The starting design is a 90-residue minibinder directed at a bacterial BolA family transcriptional regulator.

Target sequence: MASKKLKQKIYDSLKSGYFSETTDLVDVSDGFDDLVHVVIVSRKFDGKLARERHNLIWSELTKQLSNEEWGHVSLSIGASPEDVKTL

Starting binder sequence: MEEIIRFAARSLEQYIVKHGEDLSPEEIFEKVIKAVAEEEGISEEKARKIVKFVVREVSEFWEINRPDDEPPRAYYEKLNEIVEVVEAEQ

This is the structural model for those sequences.
């Protein structure tokens, strides 16, 4: 299980930073072992390829967190609201 | 939907970690679909679309963050095999 303090810090960094719209959904959860998964639903992903979406998420993570902290993130997924509707 | 995406991603990771050496990529893909459908109470058709989306997104994460080590490298290699299964369905 990942540290609750770390998960909260990741959430706060994303939700107070680039993904701060009230409609942005940020989900920070446990991965395998002590690792962390991040799922974000945001209009900022509209029309973007998966690589671009990952770059947006990771730009924010590396700005806000130390190498040790973001090194716990083992998975990130960015989905647009349109993806959610069509899935 | 974000909860379903989260469960699919976790299920994919768990199957790869626990069964990557004894299940084929096709078997893992199908087992994750069934697990998502059962857990979320959705059709396998809808679960398949969600799992395909998740596989593609997770593969881009690992393309960017290519591991140099075992066991992350073994995980990445199995994930790539599952990507091939997903792309062959198109």
């Amino acid at each position: 299980m990942a540290s609750k303090k770390l998960k909260q810090k990741i959430y706060d960094s994303l939700k107070s930073g680039y993904f701060s719209e009230t409609t942005d959904l940020v989900d920070v959860s446990d991965g395998f072992d002590d690792l962390v998964h991040v799922v974000i639903v945001s209009r900022k992903f509209d029309g973007k390829l998966a690589r671009e979406r990952h770059n947006l998420i990771w730009s924010e993570l590396t700005k806000q967190l130390s190498n040790e902290e973001w090194g716990h993130v083992s998975l990130s997924i960015g989905a647009s609201p349109e993806d959610v509707k069509t899935l | 939907m974000e909860e379903i995406i989260r469960f699919a991603a976790r299920s994919l990771e768990q199957y790869i970690v626990k069964h990557g050496e004894d299940l084929s990529p096709e078997e893992i893909f199908e087992k994750v679909i069934k697990a998502v459908a059962e857990e979320e109470g959705i059709s396998e058709e809808k679960a398949r679309k969600i799992v395909k989306f998740v596989v593609r997104e997770v593969s881009e994460f690992w393309e960017i963050n290519r591991p140099d080590d075992e066991p992350p490298r073994a995980y990445y290699e199995k994930l790539n095999e599952i990507v091939e299964v997903v792309e062959a369905e198109q």

All structures and outcomes here come from computing and comparing predicted interfaces, not from measurement.

The binder lays its first and third helices against the target. Its I5, A9, F53, V54 and V58 cover a hydrophobic patch of the target's sheet around V39, L75 and I77. Nearby, binder R6 and E60 form salt bridges with target D27 and R51, respectively, while binder F61 and I64 lean on the target helix bearing H54. Each variant is built on, and compared with, the best design so far, called the template.

Here is the prediction for I5→Y/K46→R/E89→Q: binding is sharply down. In the template, binder I5 rests on target V39 and I77, K46 lies against target L87, and E89 has no stable partner. The variant cannot be placed reliably, so its contacts are unknown. Tyrosine may be too bulky at position 5, but no single mutation can be blamed.

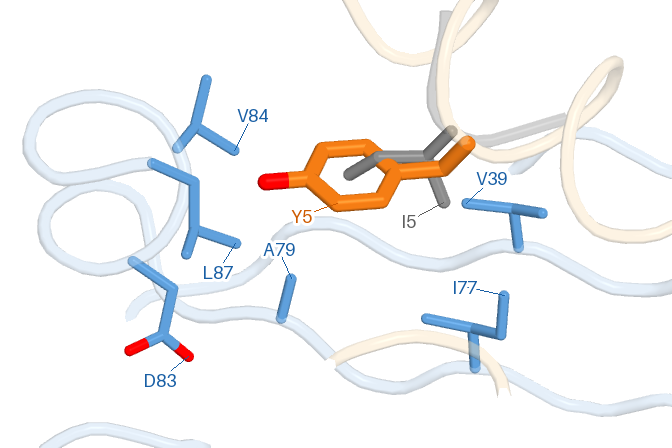
I5→Y is shown with the old side chain gray, the new one orange, and target residues, including V39 and I77, blue. These views use one predicted model apiece and draw its polar contacts as dashes; the text follows the consensus of the predictions, so the two can differ.

K46→V/F53→I/I64→V is predicted to make a far looser binder than the template. The original F53 spans target I77, A79, D83 and L87, while I64 meets target R51 and H54. All the replacements are smaller and branch near the backbone, which could cost both reach and helix stability, though no dependable bound structure emerges to show this.

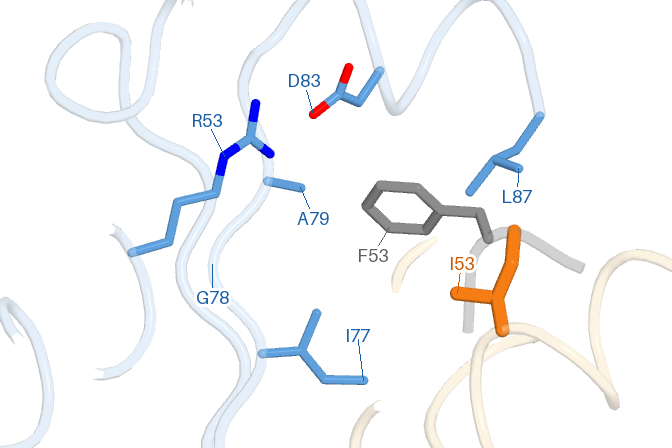
Binder F53→I appears beside target I77, A79, D83 and L87.

After F61→W/P67→R, the binder is expected to hold the target more tightly than the template does. Binder residue 61 trades target H54 and W58 for S74, L75 and S76, and binder E2 gains contact with target L25 and D27. Position 67 has no lasting contact before or after, so the larger ring is the likelier cause. Both mutations enter the template.

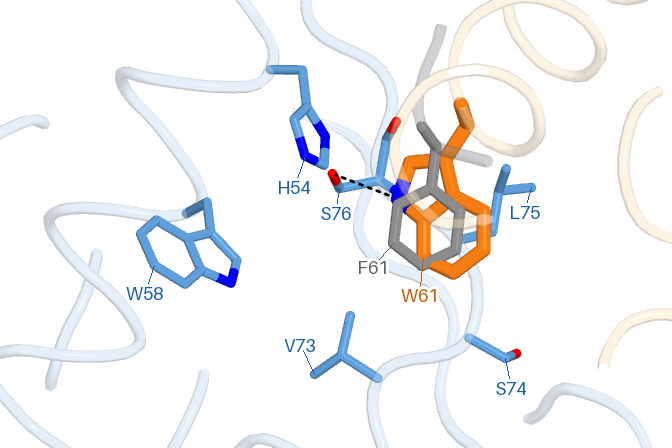
Binder F61→W is drawn among target H54, W58, S74, L75 and S76.

The thing to know about M1→D is that it greatly weakens the modelled interaction. The binder's methionine lies against target V84 and L87, and with aspartate the binder's placement becomes uncertain. A short, charged side chain is probably a poor partner for these hydrocarbon groups, even at the end of a chain.

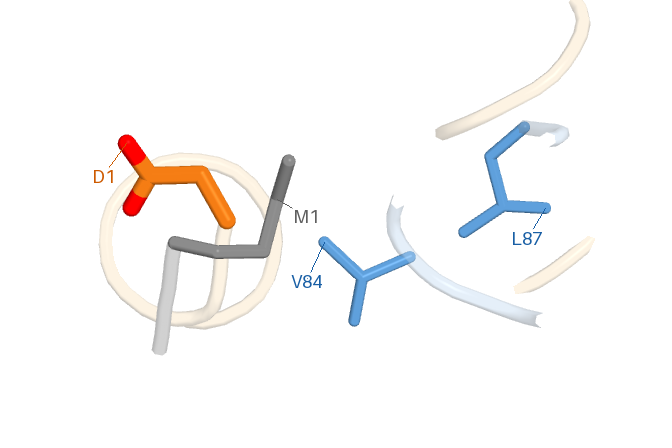
Binder M1→D is shown with target V84 and L87.

For E2→R, the computed effect is strongly unfavorable for binding. Binder E2 touches target L25 and D27, so a positive charge might seem a natural match for the aspartate. Yet the variant yields no trustworthy complex, and the contacts leave the loss unexplained. A nearby opposite charge does not guarantee a useful salt bridge.

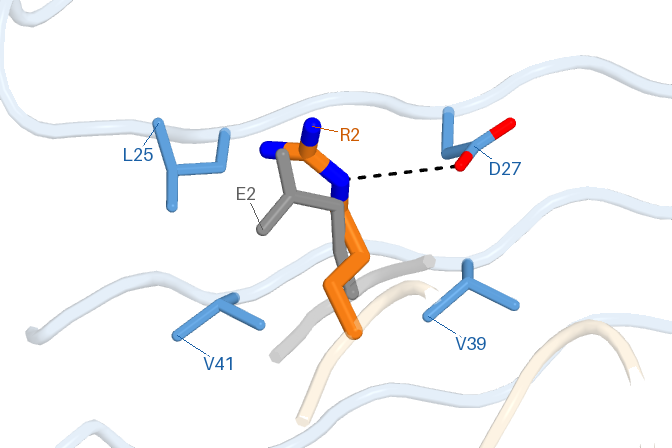
Binder E2→R appears with target L25, D27, V39 and V41.

The predicted outcome of F53→L/I64→V/N65→E is a large loss of target engagement. The mutations remove the ring over target I77, A79 and L87, shorten the side chain beside target R51, and put a charge where N65 grazes target H54. Without a credible bound arrangement, their effects are hard to separate.

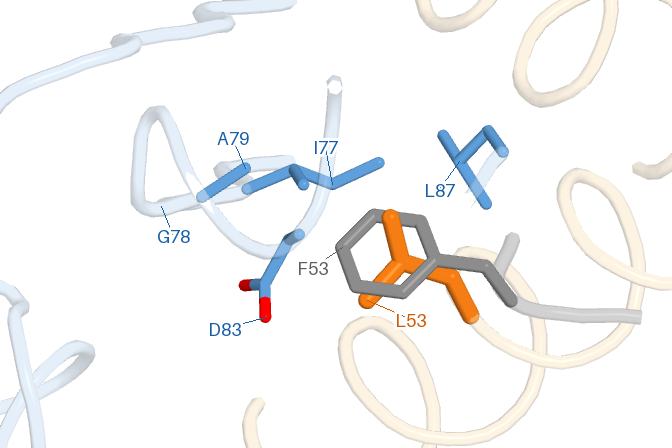
Binder F53→L is drawn near target I77, A79 and L87.

The computed call for I5→F/K46→R is that binding is down. Binder F5 keeps target V39 but exchanges I77 for A79 and L87, while R46 adds a hydrogen bond to the backbone of target L87. New contacts need not add up to a gain, and isoleucine may simply fit the sheet better than a ring. The template stays.

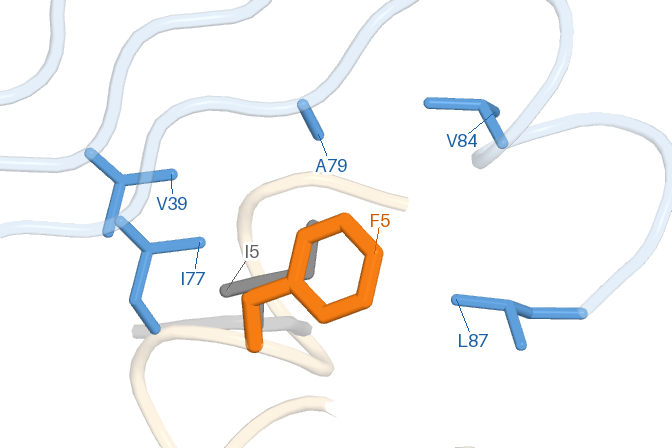
Binder I5→F is shown among target V39, I77, A79 and L87.

E2→I likely makes a tighter binder than the template, according to the prediction. Isoleucine retains target L25 and D27 and extends to V26, V39 and V41. This mostly nonpolar site appears to prefer hydrocarbon to either glutamate or arginine, and removing the acid may also ease repulsion from target D27. The mutation is carried forward.

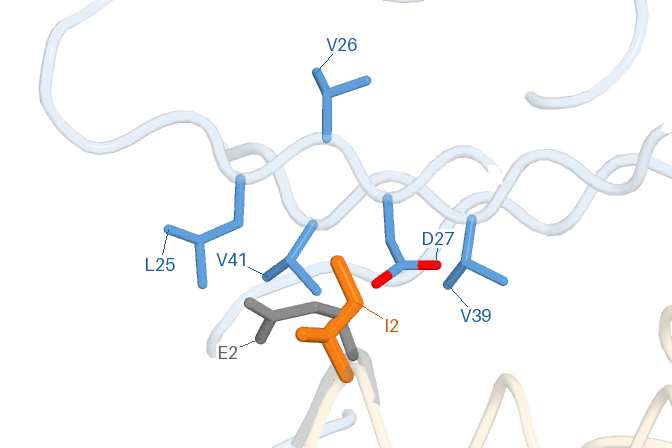
Binder E2→I appears with target L25, V26, D27, V39 and V41.

After N65→F, the modelled binder grips more tightly than the template does. Asparagine only brushes target W58, whereas phenylalanine settles against target H54, N55 and W58. Covering this partly aromatic helix face plausibly outweighs the lost contact between binder I64 and target H54. F65 joins the template.

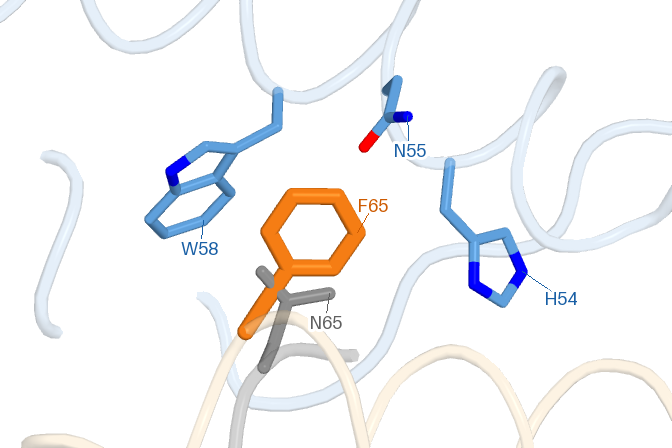
Binder N65→F is drawn beside target H54, N55 and W58.

What matters about F53→R is that it severely weakens the predicted interaction. The ring's contacts with target I77, A79, D83 and L87 disappear, and the new arginine sits close to the target's own R53. Lost hydrophobic burial and charge repulsion probably both contribute. Because this mutation comes alone, it ties the loss to binder position 53.

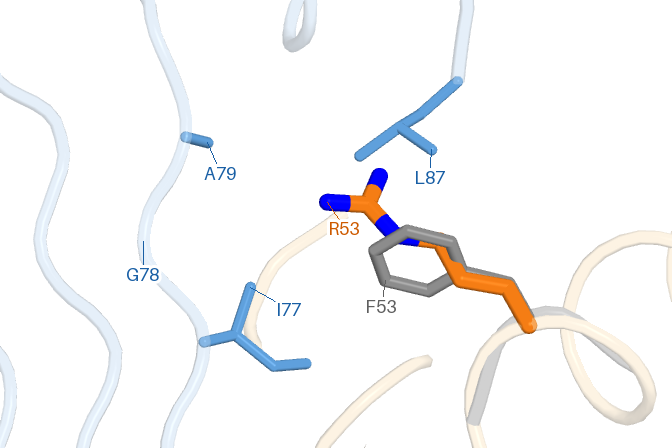
Binder F53→R is shown near target I77, A79 and L87, with the old binder laid onto the new pose.

For A9→L/V17→I/K49→R, the expected effect is favorable for binding. Binder L9 keeps target L75 and also reaches H37, suggesting that it fills space alanine leaves open. I17 stays on target F32, and R49 hydrogen-bonds to the backbone of target L87, which lysine scarcely reaches. The credit cannot be divided, and all three mutations pass into the template.

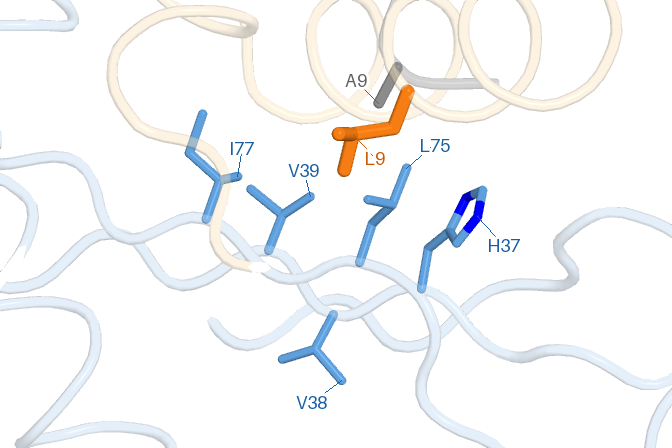
Binder A9→L appears among target H37, V39, L75 and I77.

The computed outcome of K18→L is essentially no change in target engagement. Both side chains touch target F32. The hydrocarbon stem of lysine may already supply what leucine offers that ring, so the template keeps K18.

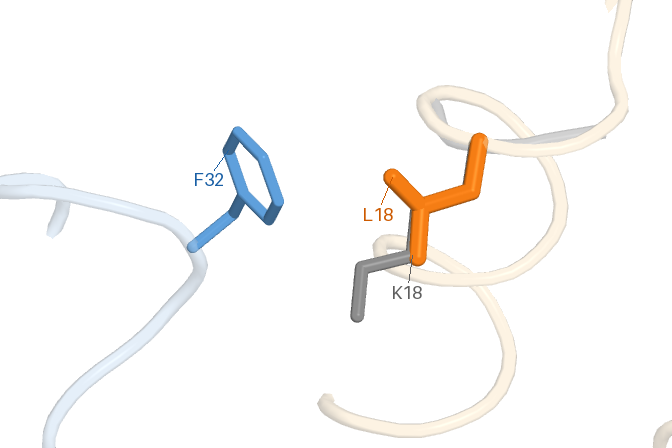
Binder K18→L is drawn with target F32.

Here is the prediction for E63→V/I64→T/F65→W: binding is roughly flat. Binder position 63 has no regular partner either way. T64 keeps target W58 but gives up H54, and W65 lacks the steady contact that F65 makes with target W58. The contacts do not explain why these losses cost so little. The template is unchanged.

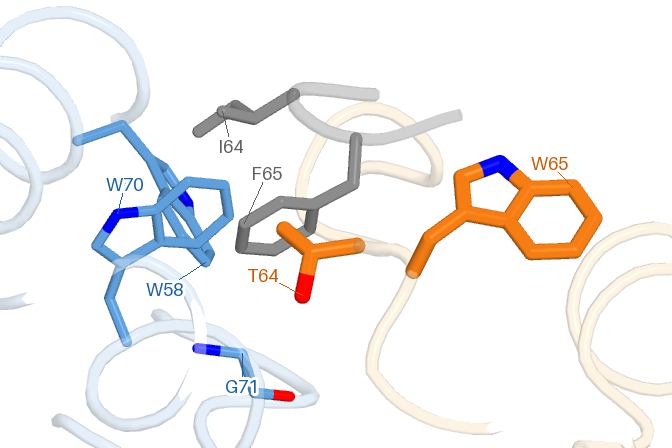
Binder I64→T/F65→W is shown near target W58, W70 and G71, with the old binder overlaid on the new pose.

E13→R/F53→Y/S59→A is expected to make a much looser binder than the template. The binder shifts, and residue 13 swaps hydrogen bonds to target H37, S74 and the F32 backbone for bonding to the D30 backbone. Y53 retains target I77 and L87 but loses A79 and D83, while A59 forfeits serine's hydrogen bonds to target W58 and S76. Any of these could contribute.

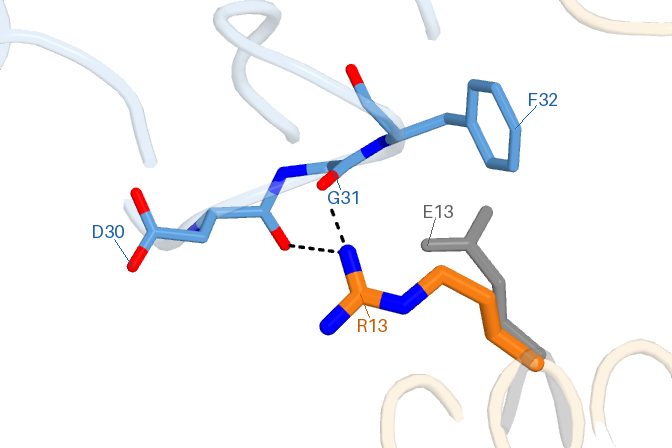
Binder E13→R appears with target D30, G31 and F32, the old binder superimposed on the new pose.

After L9→V/F53→K, the binder is predicted to hold on far more loosely than the template does. V9 still meets target H37 and L75. Binder K53 forms a salt bridge with target D83, but leaves I77 and A79 and approaches the positive target R53. The resemblance to F53→R suggests that the salt bridge cannot repay the loss of the ring.

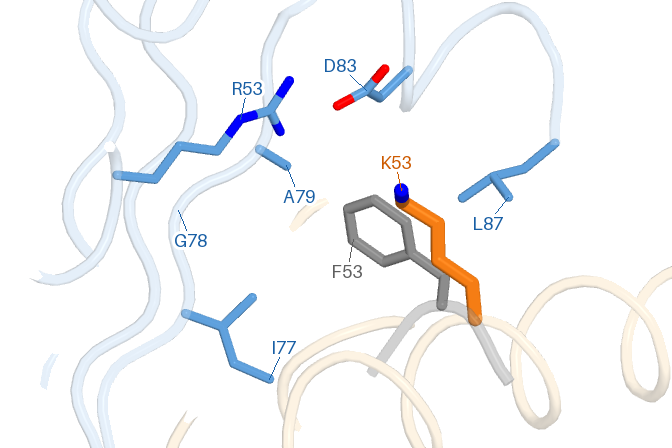
Binder F53→K is drawn among target R53, I77, D83 and L87.

The thing to know about I64→Q/R66→G/P71→Y is that it greatly strengthens the modelled interaction. Where isoleucine only rests against target H54 and W58, the amide of Q64 hydrogen-bonds to target H54, N55 and the R51 backbone. Binder P71 has no stable partner, but Y71 reaches target F32 and L35 and hydrogen-bonds to S74. Position 66 remains without steady contact, though glycine might help the loop turn. No mutation is tested alone, and all three enter the template.

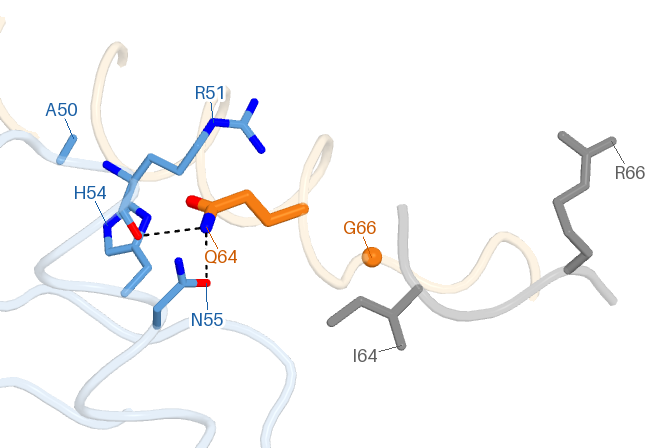
Binder I64→Q/R66→G is shown by target R51, H54 and N55, with the old binder laid over the new pose.

For I5→Q/E57→R, the predicted effect is highly unfavorable for binding. Binder Q5 only skims the hydrophobic surface where isoleucine covers target V39 and I77. R57 still touches target I77 but loses glutamate's salt bridge to target R53 and hydrogen bond to H54. Both mutations plausibly hurt, one adding polarity to a greasy site and the other reversing a matched charge.

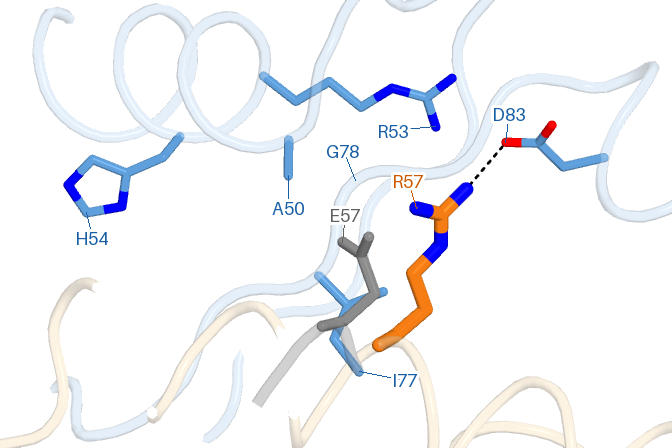
Binder E57→R appears beside target R53, H54 and I77.

The computed outcome of W61→H is a loss of target engagement. In this template, tryptophan touches target H54, W58, L75 and S76 and hydrogen-bonds to the S74 backbone. Histidine keeps only target L75 and H54, forming a hydrogen bond with the latter. Its smaller ring probably fills the space between the target's helix and strand less well, and W61 stays.

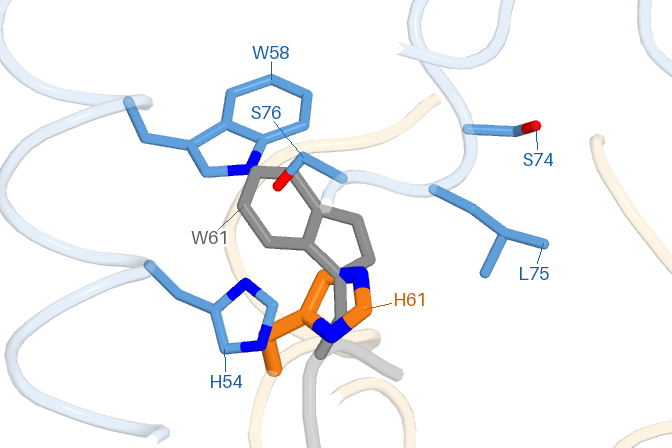
Binder W61→H is drawn among target H54, W58, S74, L75 and S76.

The best design overall therefore carries E2→I/A9→L/V17→I/K49→R/F61→W/I64→Q/N65→F/R66→G/P67→R/P71→Y. It is predicted to bind far better than the starting design, and its interface is modelled with confidence.

Final binder sequence: MIEIIRFALRSLEQYIIKHGEDLSPEEIFEKVIKAVAEEEGISEEKARRIVKFVVREVSEWWEQFGRDDEYPRAYYEKLNEIVEVVEAEQ

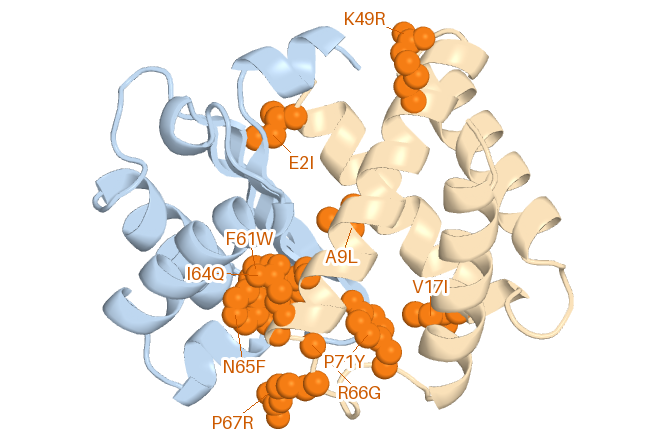
The whole final complex shows the target in pale blue and the binder in pale orange, with side chains that differ from the start as orange spheres.

Against this target, the predictions favor close hydrophobic cover of the sheet and its neighboring helix. On the binder, that means methionine at 1 against target V84 and L87, isoleucines at 2 and 5 around target V39, leucine at 9 over target L75, and phenylalanine at 53 on target I77 and L87. Tryptophan at 61 fares better than smaller rings, and phenylalanine at 65 suits the surface around target W58, although a variant with tryptophan there does about as well.

Around this core, the predictions favor polar groups with specific partners: binder R6 with target D27, E13 with target H37, E57 with target R53, and E60 with target R51. Glutamine at 64 and tyrosine at 71 extend the hydrogen bonding, with the caveat that their benefit is seen only together with glycine at 66.

The changes to avoid are acid at binder position 1, either charge at 2, and positive charge at 53. Every variant that replaces F53 is predicted to bind far more weakly. Evidence from combined mutations also argues, less directly, against aromatic or polar residues at 5 and against reversing the charge at 13 or 57.